# Reading Mutations at a Minibinder Interface: UPF0147 Protein ENF95_01535

The target is UPF0147 protein ENF95_01535, and the sequence used here may be one domain of it.

Target sequence: MDIETIIQALSQIKDDRTVPKNIRASCEECIKDLQNENEELSVRINACISTLDEVSNDPNIPSYTRTQIWNIVSMLEALQHSS

Starting binder sequence: SPPPAPLSPAGKELQQEVFSALRSGDAAALERLAERNAGSPEFPTVMIQAGRLVIDLGRDALRRPDEIIEALIRILRRNGPQFEEVLREAEALQ

Backbone model:
Amino acid sequence: MDIETIIQALSQIKDDRTVPKNIRASCEECIKDLQNENEELSVRINACISTLDEVSNDPNIPSYTRTQIWNIVSMLEALQHSS
Amino acid sequence: SPPPAPLSPAGKELQQEVFSALRSGDAAALERLAERNAGSPEFPTVMIQAGRLVIDLGRDALRRPDEIIEALIRILRRNGPQFEEVLREAEALQ
């Protein structure tokens, strides 16, 4: 599991014009956080997970987007635990 | 109607731990989190969110769906009537 695969998955949501703009903005924020070399990777991952958990309960989220976010957070957790 | 209030930092931490237990299929962790946090003011909000997420995703998206759904039902049933609607929907997933 690598960070570039996760960024690609977030980008698919960020660039999907059928996804509400607040959800797309949250995915863009996570990409920026993951790319911020001024923070430890674990801090960056935890910030993303917190944001994405909150977004996944947005009442306006499309069902397919909720599934995409579920999978992205699973990948973030796997990255957090890899050596 | 007004949007739901954002979770406090402690509420966000609880949400993250609960959702992590759901994603990993760790029913024991879910039970421990619920037991430790049943008195928290944001516990009902987080557990309703957890129940809604499980119901919307369905069994096929869950790791260890039987164990997770059973744990969720036990937690919702013992923690009060405010969970009645989510509990009924979770029971339908069995």
């Amino acid at each position: 599991m690598d960070i570039e695969t996760i960024i690609q998955a977030l980008s698919q949501i960020k660039d999907d014009r059928t996804v509400p703009k607040n959800i797309r903005a949250s995915c863009e924020e996570c990409i920026k956080d993951l790319q911020n070399e001024n923070e430890e990777l674990s801090v960056r991952i935890n910030a993303c997970i917190s944001t994405l958990d909150e977004v996944s309960n947005d009442p306006n989220i499309p069902s397919y987007t909720r599934t995409q976010i579920w999978n992205i957070v699973s990948m973030l957790e796997a990255l957090q635990h890899s050596s | 109607s007004p949007p739901p209030a954002p979770l406090s930092p402690a509420g966000k931490e609880l949400q993250q731990e609960v959702f992590s237990a759901l994603r990993s299929g760790d029913a024991a962790a879910l039970e421990r989190l619920a037991e430790r946090n049943a008195g928290s003011p944001e516990f009902p909000t987080v557990m309703i969110q957890a129940g809604r997420l499980v119901i919307d995703l369905g069994r096929d998206a869950l790791r260890r769906p039987d164990e997770i759904i059973e744990a969720l039902i036990r937690i919702l049933r013992r923690n009060g009537p405010q969970f009645e609607e989510v509990l009924r929907e979770a029971e339908a997933l069995q």

Every structure and binding effect below is a computed estimate, not a measurement, and would need experiments to confirm it.

## Trial 1: L53F

For the binder carrying L53F, the association with the target was predicted to be disfavored relative to the incumbent, here the starting design. Position 53 sits on the binder's helix 3, where L53 lay against the target's R66 and W70. With F53 in place, the model found no placement of the binder it could trust, so there are no new contacts to read. The larger, rigid aromatic ring may have been too bulky for this spot. The incumbent kept L53.

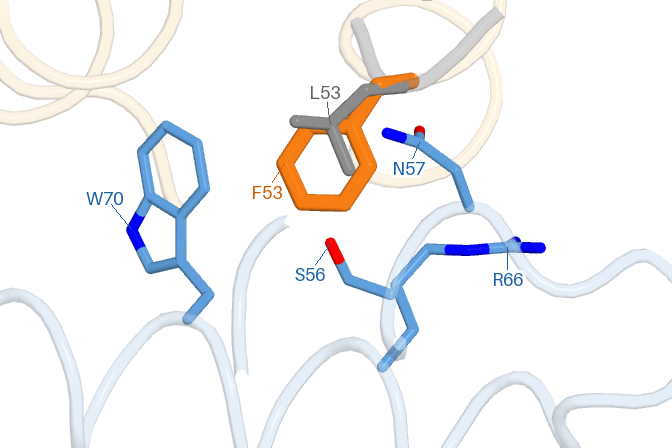
Close-up of L53F, with the old side chain in gray, the new one in orange and the target's S56, N57, R66 and W70 in blue. Dashes in these pictures mark polar contacts in a single prediction; the text goes by what most predictions agree on, which may be fewer bonds.

## Trial 2: L53Q

Variant L53Q, scored against the target: a large predicted gain in affinity. The same helix 3 position now carried a polar side chain. L53 had offered only nonpolar contact with the target's R66 and W70. Q53 still touched W70 and added hydrogen bonds to the target's S56 and R66. Elsewhere, the binder's Q49 gained a hydrogen bond to the target's N57, while L62 lost its contact with W70. A likely reason for the gain is that a neutral amide can satisfy polar neighbors that leucine cannot. L53Q was carried forward into the new incumbent.

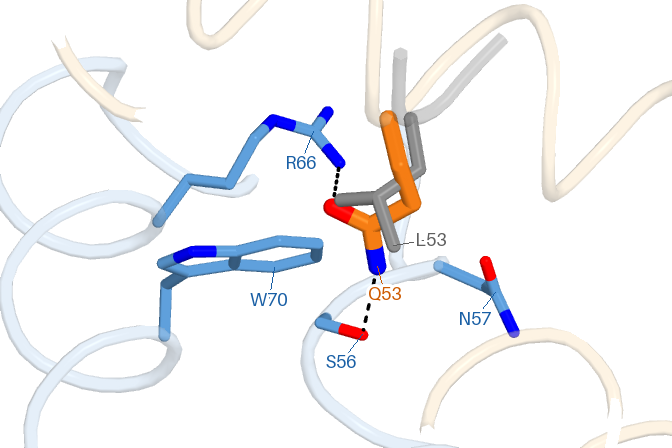
Close-up of L53Q with the target's S56, N57, R66 and W70.

## Trial 3: L57I

Where L57I was made, this binder's predicted affinity slipped. L57, one helical turn beyond Q53 on helix 3, had nestled among the target's R66, T67 and W70. I57 kept only the contact with W70. The binder's L62 regained its contact with W70, but hydrogen bonds from Q49 to N57 and from Q53 to R66 disappeared, the latter replaced by simple side-chain contact. Isoleucine is as greasy as leucine but branches differently, so shape rather than polarity probably accounts for the loss. L57 stayed.

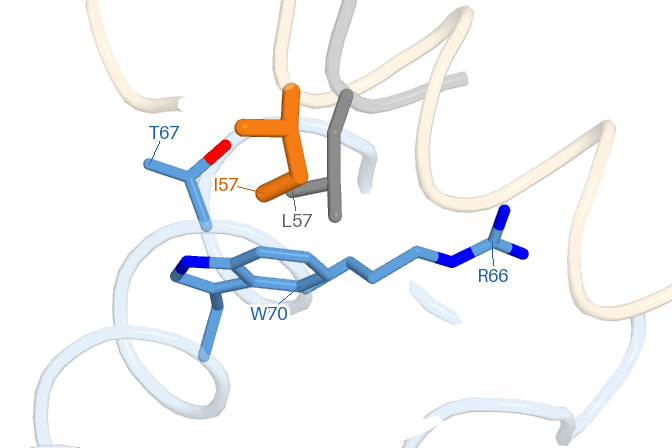
Close-up of L57I with the target's R66, T67 and W70.

## Trial 4: A61S

In our computational screen, A61S was predicted to leave binding essentially unchanged. A61 belongs to the loop after helix 3, where it only grazed the target's W70. S61 formed a hydrogen bond to W70, but through the binder's backbone, not through the new hydroxyl. The side chain itself therefore gained no contact of note, which fits a small mutation with little predicted effect. With nothing to recommend the change, the incumbent kept A61.

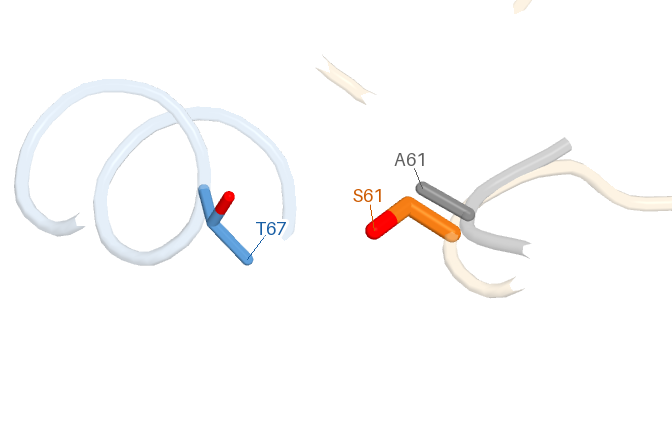
Close-up of A61S with the target's T67.

## Trial 5: A61F

A61F on the target: probable impairment, and a large one by prediction. At the same loop position, a big aromatic side chain replaced the small methyl group of A61. F61 reached the target's T67 and N71, and its backbone hydrogen bonded to W70. Yet the binder's helix 3 gave up several contacts: Q49 lost its hydrogen bond to N57, Q53 lost its hydrogen bond to R66, and L57 no longer touched R66. The ring's bulk probably disturbed a better arrangement nearby, so its own new contacts came at a cost. A61 remained.

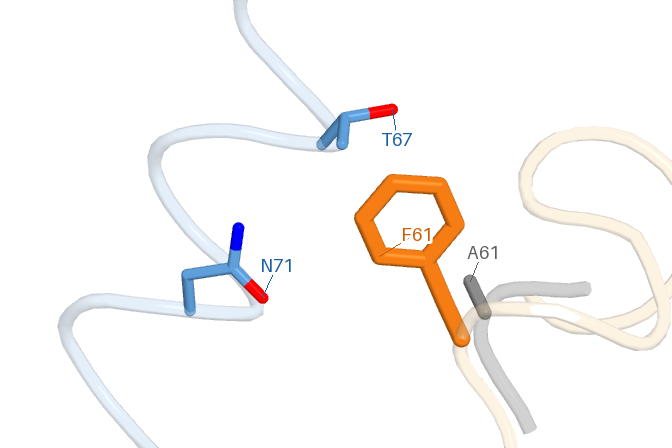
Close-up of A61F with the target's T67 and N71.

## Trial 6: L22W

L22W was likely, relative to the incumbent, to be strongly detrimental to binding the target, according to the prediction. L22 is on the binder's helix 1 and rested against the target's W70. W22 would also be nonpolar, but the model gave no dependable placement for the variant, leaving its contacts unknown. Tryptophan's much greater size is a plausible problem where leucine already fitted against a large aromatic residue. The incumbent retained L22.

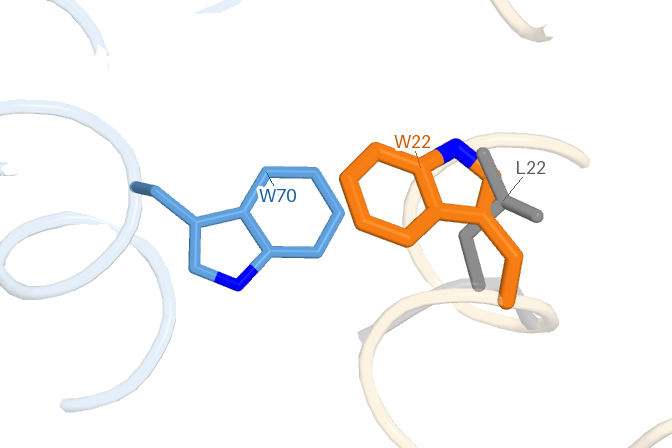
Close-up of L22W, the variant laid onto the earlier design's pose, with the target's W70.

## Trial 7: F19L

For the binder carrying F19L, the association with the target was predicted to be favored over the incumbent. F19, on helix 1, had touched the target's D53 and N57; L19 kept only D53. Other contacts shifted. The binder's D56 gained a hydrogen bond to the target's S63, while Q15 lost its contact with D53. Q53 exchanged its hydrogen bonds to S56 and R66 for looser contact with both.

Fewer direct contacts do not readily explain a gain. One possibility is that a smaller, nonaromatic side chain suits these polar neighbors better. F19L joined L53Q in the new incumbent.

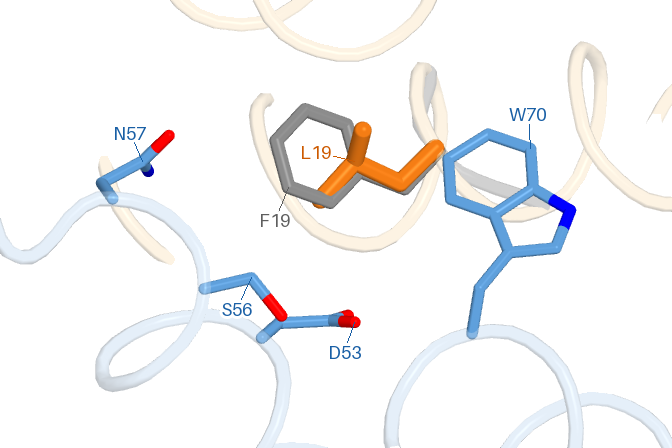
Close-up of F19L with the target's D53, S56, N57 and W70.

## Trial 8: L19M

Variant L19M, scored against the target: a predicted loss in affinity. On helix 1, L19 had touched the target's D53. M19 held that contact and reached W70 as well, while the binder's L62 also came back against W70. The one listed loss was the hydrogen bond from the binder's D56 to the target's S63. By contact alone this might have looked favorable, so the contacts do not settle the matter; methionine's longer, more flexible side chain may simply be less well suited here. L19 was kept.

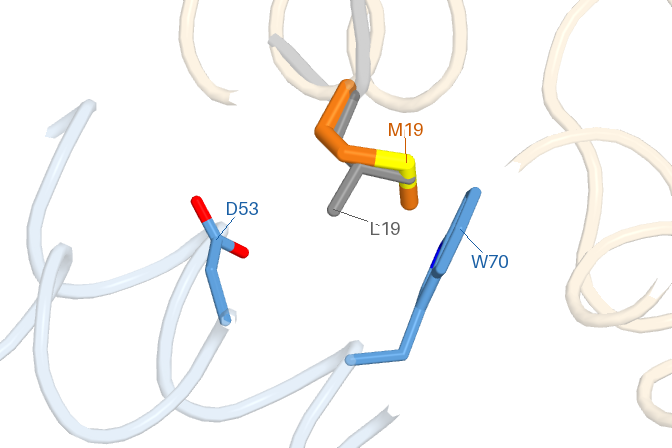
Close-up of L19M with the target's D53 and W70.

## Trial 9: K12L

Where K12L was made, this binder's predicted affinity slipped. K12 lies near the start of helix 1, where its positive charge formed a salt bridge with the target's E54. L12 still lay against E54 but could not pair with its negative charge. Replacing a charged partner with a greasy one beside an acidic residue is a reasonable explanation for the loss. The incumbent held on to K12.

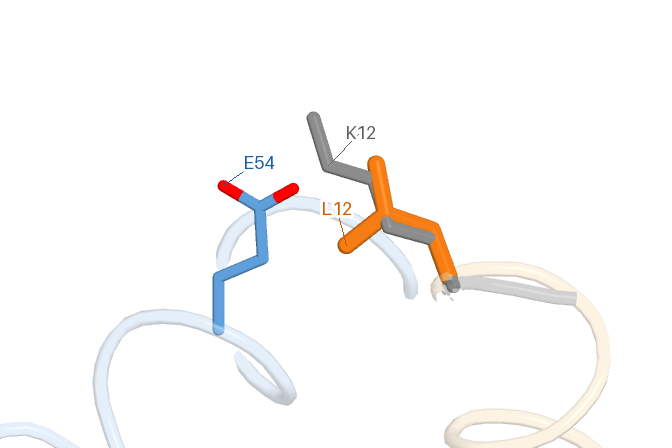
Close-up of K12L with the target's E54.

## Trial 10: D56Y

In our computational screen, D56Y was predicted to leave binding about the same. On helix 3, D56 had paired its negative charge with the target's R66 and hydrogen bonded to S63. Y56 gave up both interactions but still lay against R66. Around it, Q53 regained hydrogen bonds to the target's S56 and R66 while losing one to N57, and A61's backbone formed one to W70. Q16 lost its contact with S50. Contact between the aromatic ring and positively charged R66 may have offset part of the missing salt bridge. D56 stayed in the incumbent.

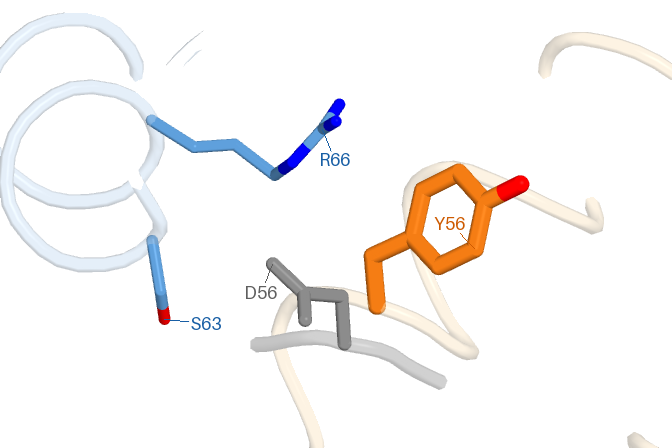
Close-up of D56Y with the target's S63 and R66.

## Trial 11: L62N

L62N on the target: probable impairment, again predicted to be large. L62 sits in the loop after helix 3 and, in this incumbent, only brushed the target's W70. N62 made no lasting contact with the target. The binder's Q53 and V54 moved against W70, and D60 formed a hydrogen bond to S63, but D56 lost its own bond to S63 and Q16 lost contact with S50. Losing a nonpolar side chain near W70 may have hurt, although so light a contact does not fully explain so large a drop. L62 was retained.

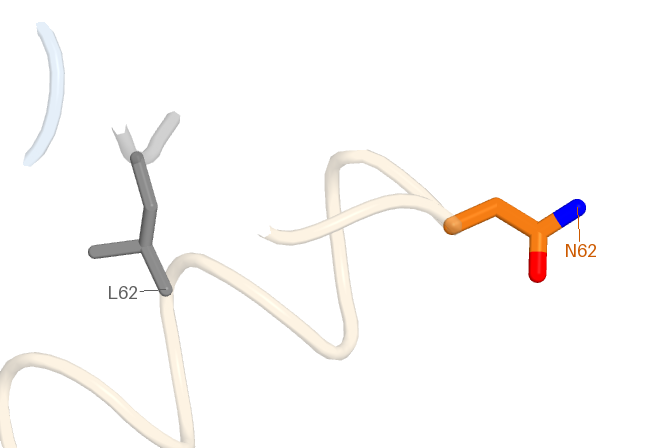
Close-up of L62N, the old binder laid onto the new pose, with no target residue close enough to be drawn.

## Trial 12: R23N

R23N was likely, relative to the incumbent, to be strongly detrimental to binding the target, by prediction. R23, on helix 1, formed salt bridges with the target's D53 and E77 and lay along W70 and V73. N23 is shorter and uncharged, and the variant yielded no placement worth trusting. The loss of a positive charge between two acidic residues is the likeliest reason. R23 stayed.

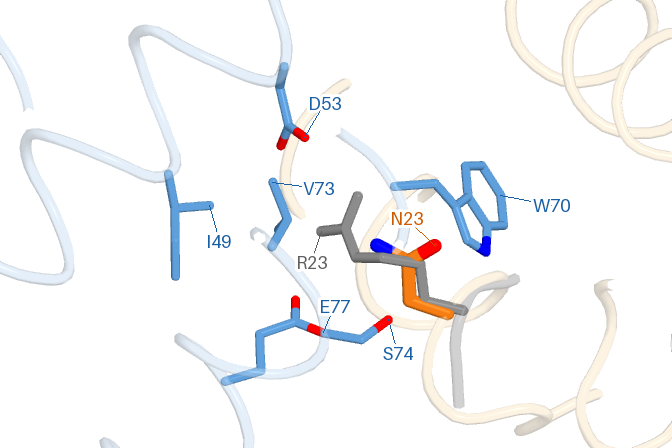
Close-up of R23N, the variant laid onto the earlier design's pose, with the target's I49, D53, W70, V73, S74 and E77.

## Trial 13: R23T

For the binder carrying R23T, the association with the target was predicted to be strongly disfavored relative to the incumbent. The starting point was the same: R23 on helix 1, bridging the target's D53 and E77 and resting on W70 and V73. This time the model placed the binder differently on the target, with T23 against T67 and Q68. Threonine is small and neutral, so it could not replace the arginine's paired charges, and the original binding arrangement may have depended on them. The incumbent again kept R23.

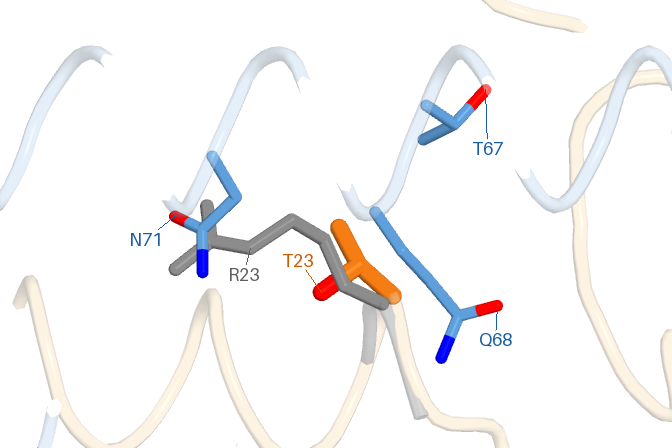
Close-up of R23T, the old binder laid onto the new pose, with the target's T67, Q68 and N71.

## Trial 14: Q49R

Variant Q49R, scored against the target: a predicted gain in affinity. Q49, on helix 3, had both hydrogen bonded to the target's N57 and lain against it. R49 kept the contact but not the hydrogen bond. The binder's Q16 gained a hydrogen bond to the target's N46, whereas K12 lost its salt bridge with E54, Q16 its contact with S50, and Q53 its contact with R66.

This tally does not account for the improvement. Added positive charge may be welcome near the acidic E54, but R49 showed no salt bridge to it. Q49R was carried forward, joining L53Q and F19L in the incumbent.

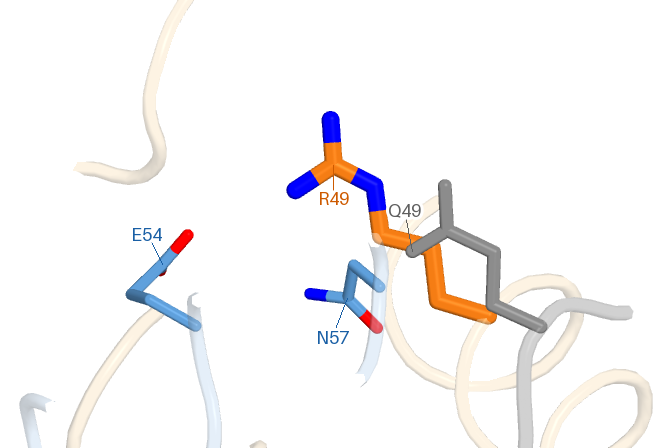
Close-up of Q49R with the target's E54 and N57.

## Trial 15: R23Q

Where R23Q was made, this binder's predicted affinity slipped, and by a wide margin. In the new incumbent, R23 on helix 1 still bridged the target's D53 and E77, and it touched W70, V73 and E77. Q23 is longer than the asparagine tried earlier and remains polar, but it carries no charge. Once more, no reliable placement emerged. Polarity alone was apparently not enough; the positive charge seems to matter. R23 was kept.

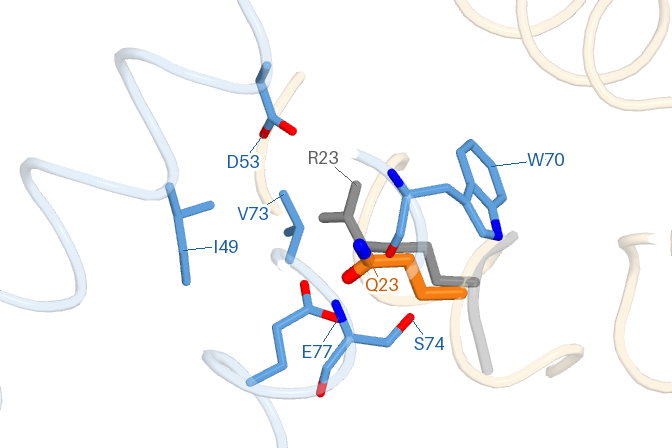
Close-up of R23Q, the variant laid onto the earlier design's pose, with the target's I49, D53, W70, V73, S74 and E77.

## Trial 16: Q53E

In our computational screen, Q53E was predicted to weaken binding greatly. In the incumbent, Q53 on helix 3 touched the target's S56 and hydrogen bonded to N57. E53 hydrogen bonded to S56, formed a salt bridge with R66 and lay against both R66 and W70. That list looks richer, yet the prediction went the other way. The added negative charge may carry a cost that the neutral amide avoided, though the contacts do not show where. Q53 remained.

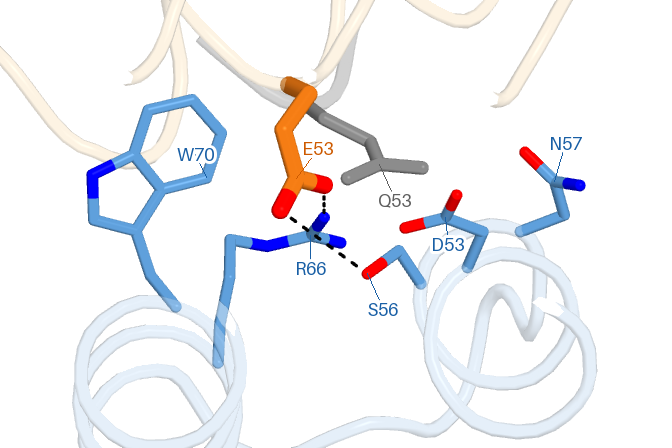
Close-up of Q53E with the target's D53, S56, N57, R66 and W70.

## Trial 17: L22K

L22K on the target: probable impairment, with a large predicted effect. L22, on helix 1, made nonpolar contact with the target's W70. K22 brought a positive charge to that position, and the model could not place the variant with any assurance. Putting a charged group where a nonpolar one had met an aromatic surface is the probable difficulty. The incumbent kept L22.

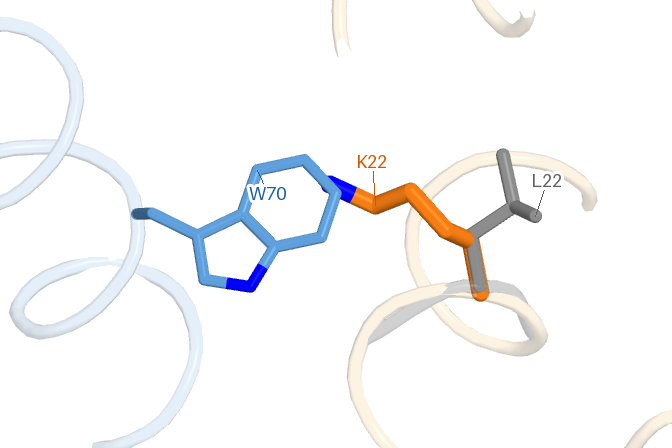
Close-up of L22K, the variant laid onto the earlier design's pose, with the target's W70.

## Trial 18: L7F

L7F was likely, relative to the incumbent, to be detrimental to binding the target, by prediction. L7 lies in the loop before helix 1 and came only marginally near the target's E54. F7 made an equally faint approach to N57, and the binder's P4 moved against N57 too. Meanwhile Q16 lost its hydrogen bond to N46, Q53 lost its bond to N57, and D56 no longer lay against R66. The bulkier ring may have upset these better contacts without earning a firm one itself. L7 stayed.

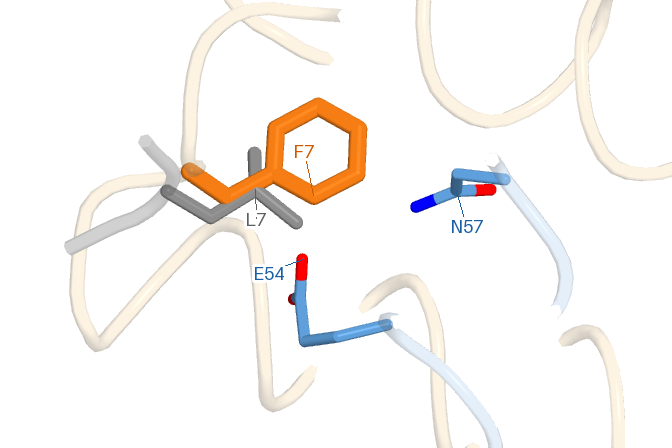
Close-up of L7F with the target's E54 and N57.

## The best design

The best design overall was the incumbent left standing after L7F: the starting binder with F19L, Q49R and L53Q. It was predicted to bind far better than the start, and its modelled interface was a confident one.

Final binder sequence: SPPPAPLSPAGKELQQEVLSALRSGDAAALERLAERNAGSPEFPTVMIRAGRQVIDLGRDALRRPDEIIEALIRILRRNGPQFEEVLREAEALQ

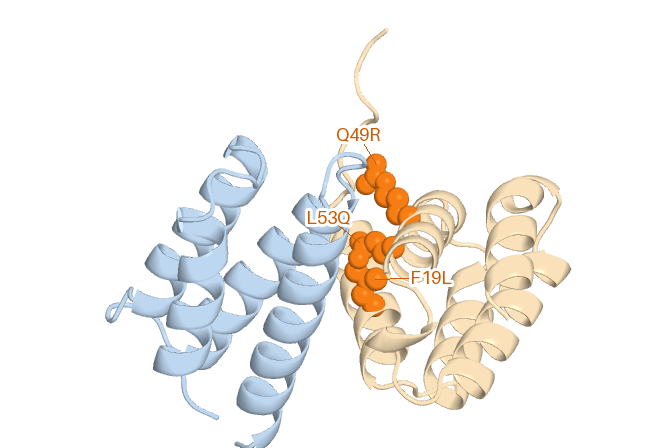
The whole final complex, with the target in pale blue, the binder in pale orange and the side chains that differ from the start as orange spheres.

## What this target wants from a binder

The predictions favor a binder whose helices 1 and 3 combine nonpolar contact with the target's W70 and well-placed polar or charged groups around it. On helix 1, position 22 favors leucine: both a larger aromatic and a charged lysine were predicted to cost a great deal. Position 23 favors arginine, which pairs with the target's D53 and E77; none of the three neutral replacements was tolerated. Position 19 favors leucine over phenylalanine or methionine, though the contacts do not fully say why.

On helix 3, position 53 favors a neutral amide. Leucine did less well, phenylalanine worse still, and glutamate failed despite a salt bridge to R66. Position 57 favors leucine over isoleucine. Position 49 favors arginine over glutamine, for reasons that remain unclear. Position 56 looks more forgiving, since aspartate and tyrosine came out level.

At position 12, lysine was preferred to leucine beside the target's E54, although its salt bridge was absent from the model in which Q49R gained, so that pairing may not be essential. In the loops, the predictions favor keeping position 61 small, position 62 nonpolar and position 7 as leucine.

The things to avoid, then, are bulky aromatics at the positions where they failed, loss of positive charge at position 23, and added negative charge at position 53. The broader lesson is that a longer list of contacts did not guarantee a better prediction: L19M and Q53E both gained contacts and still fell behind.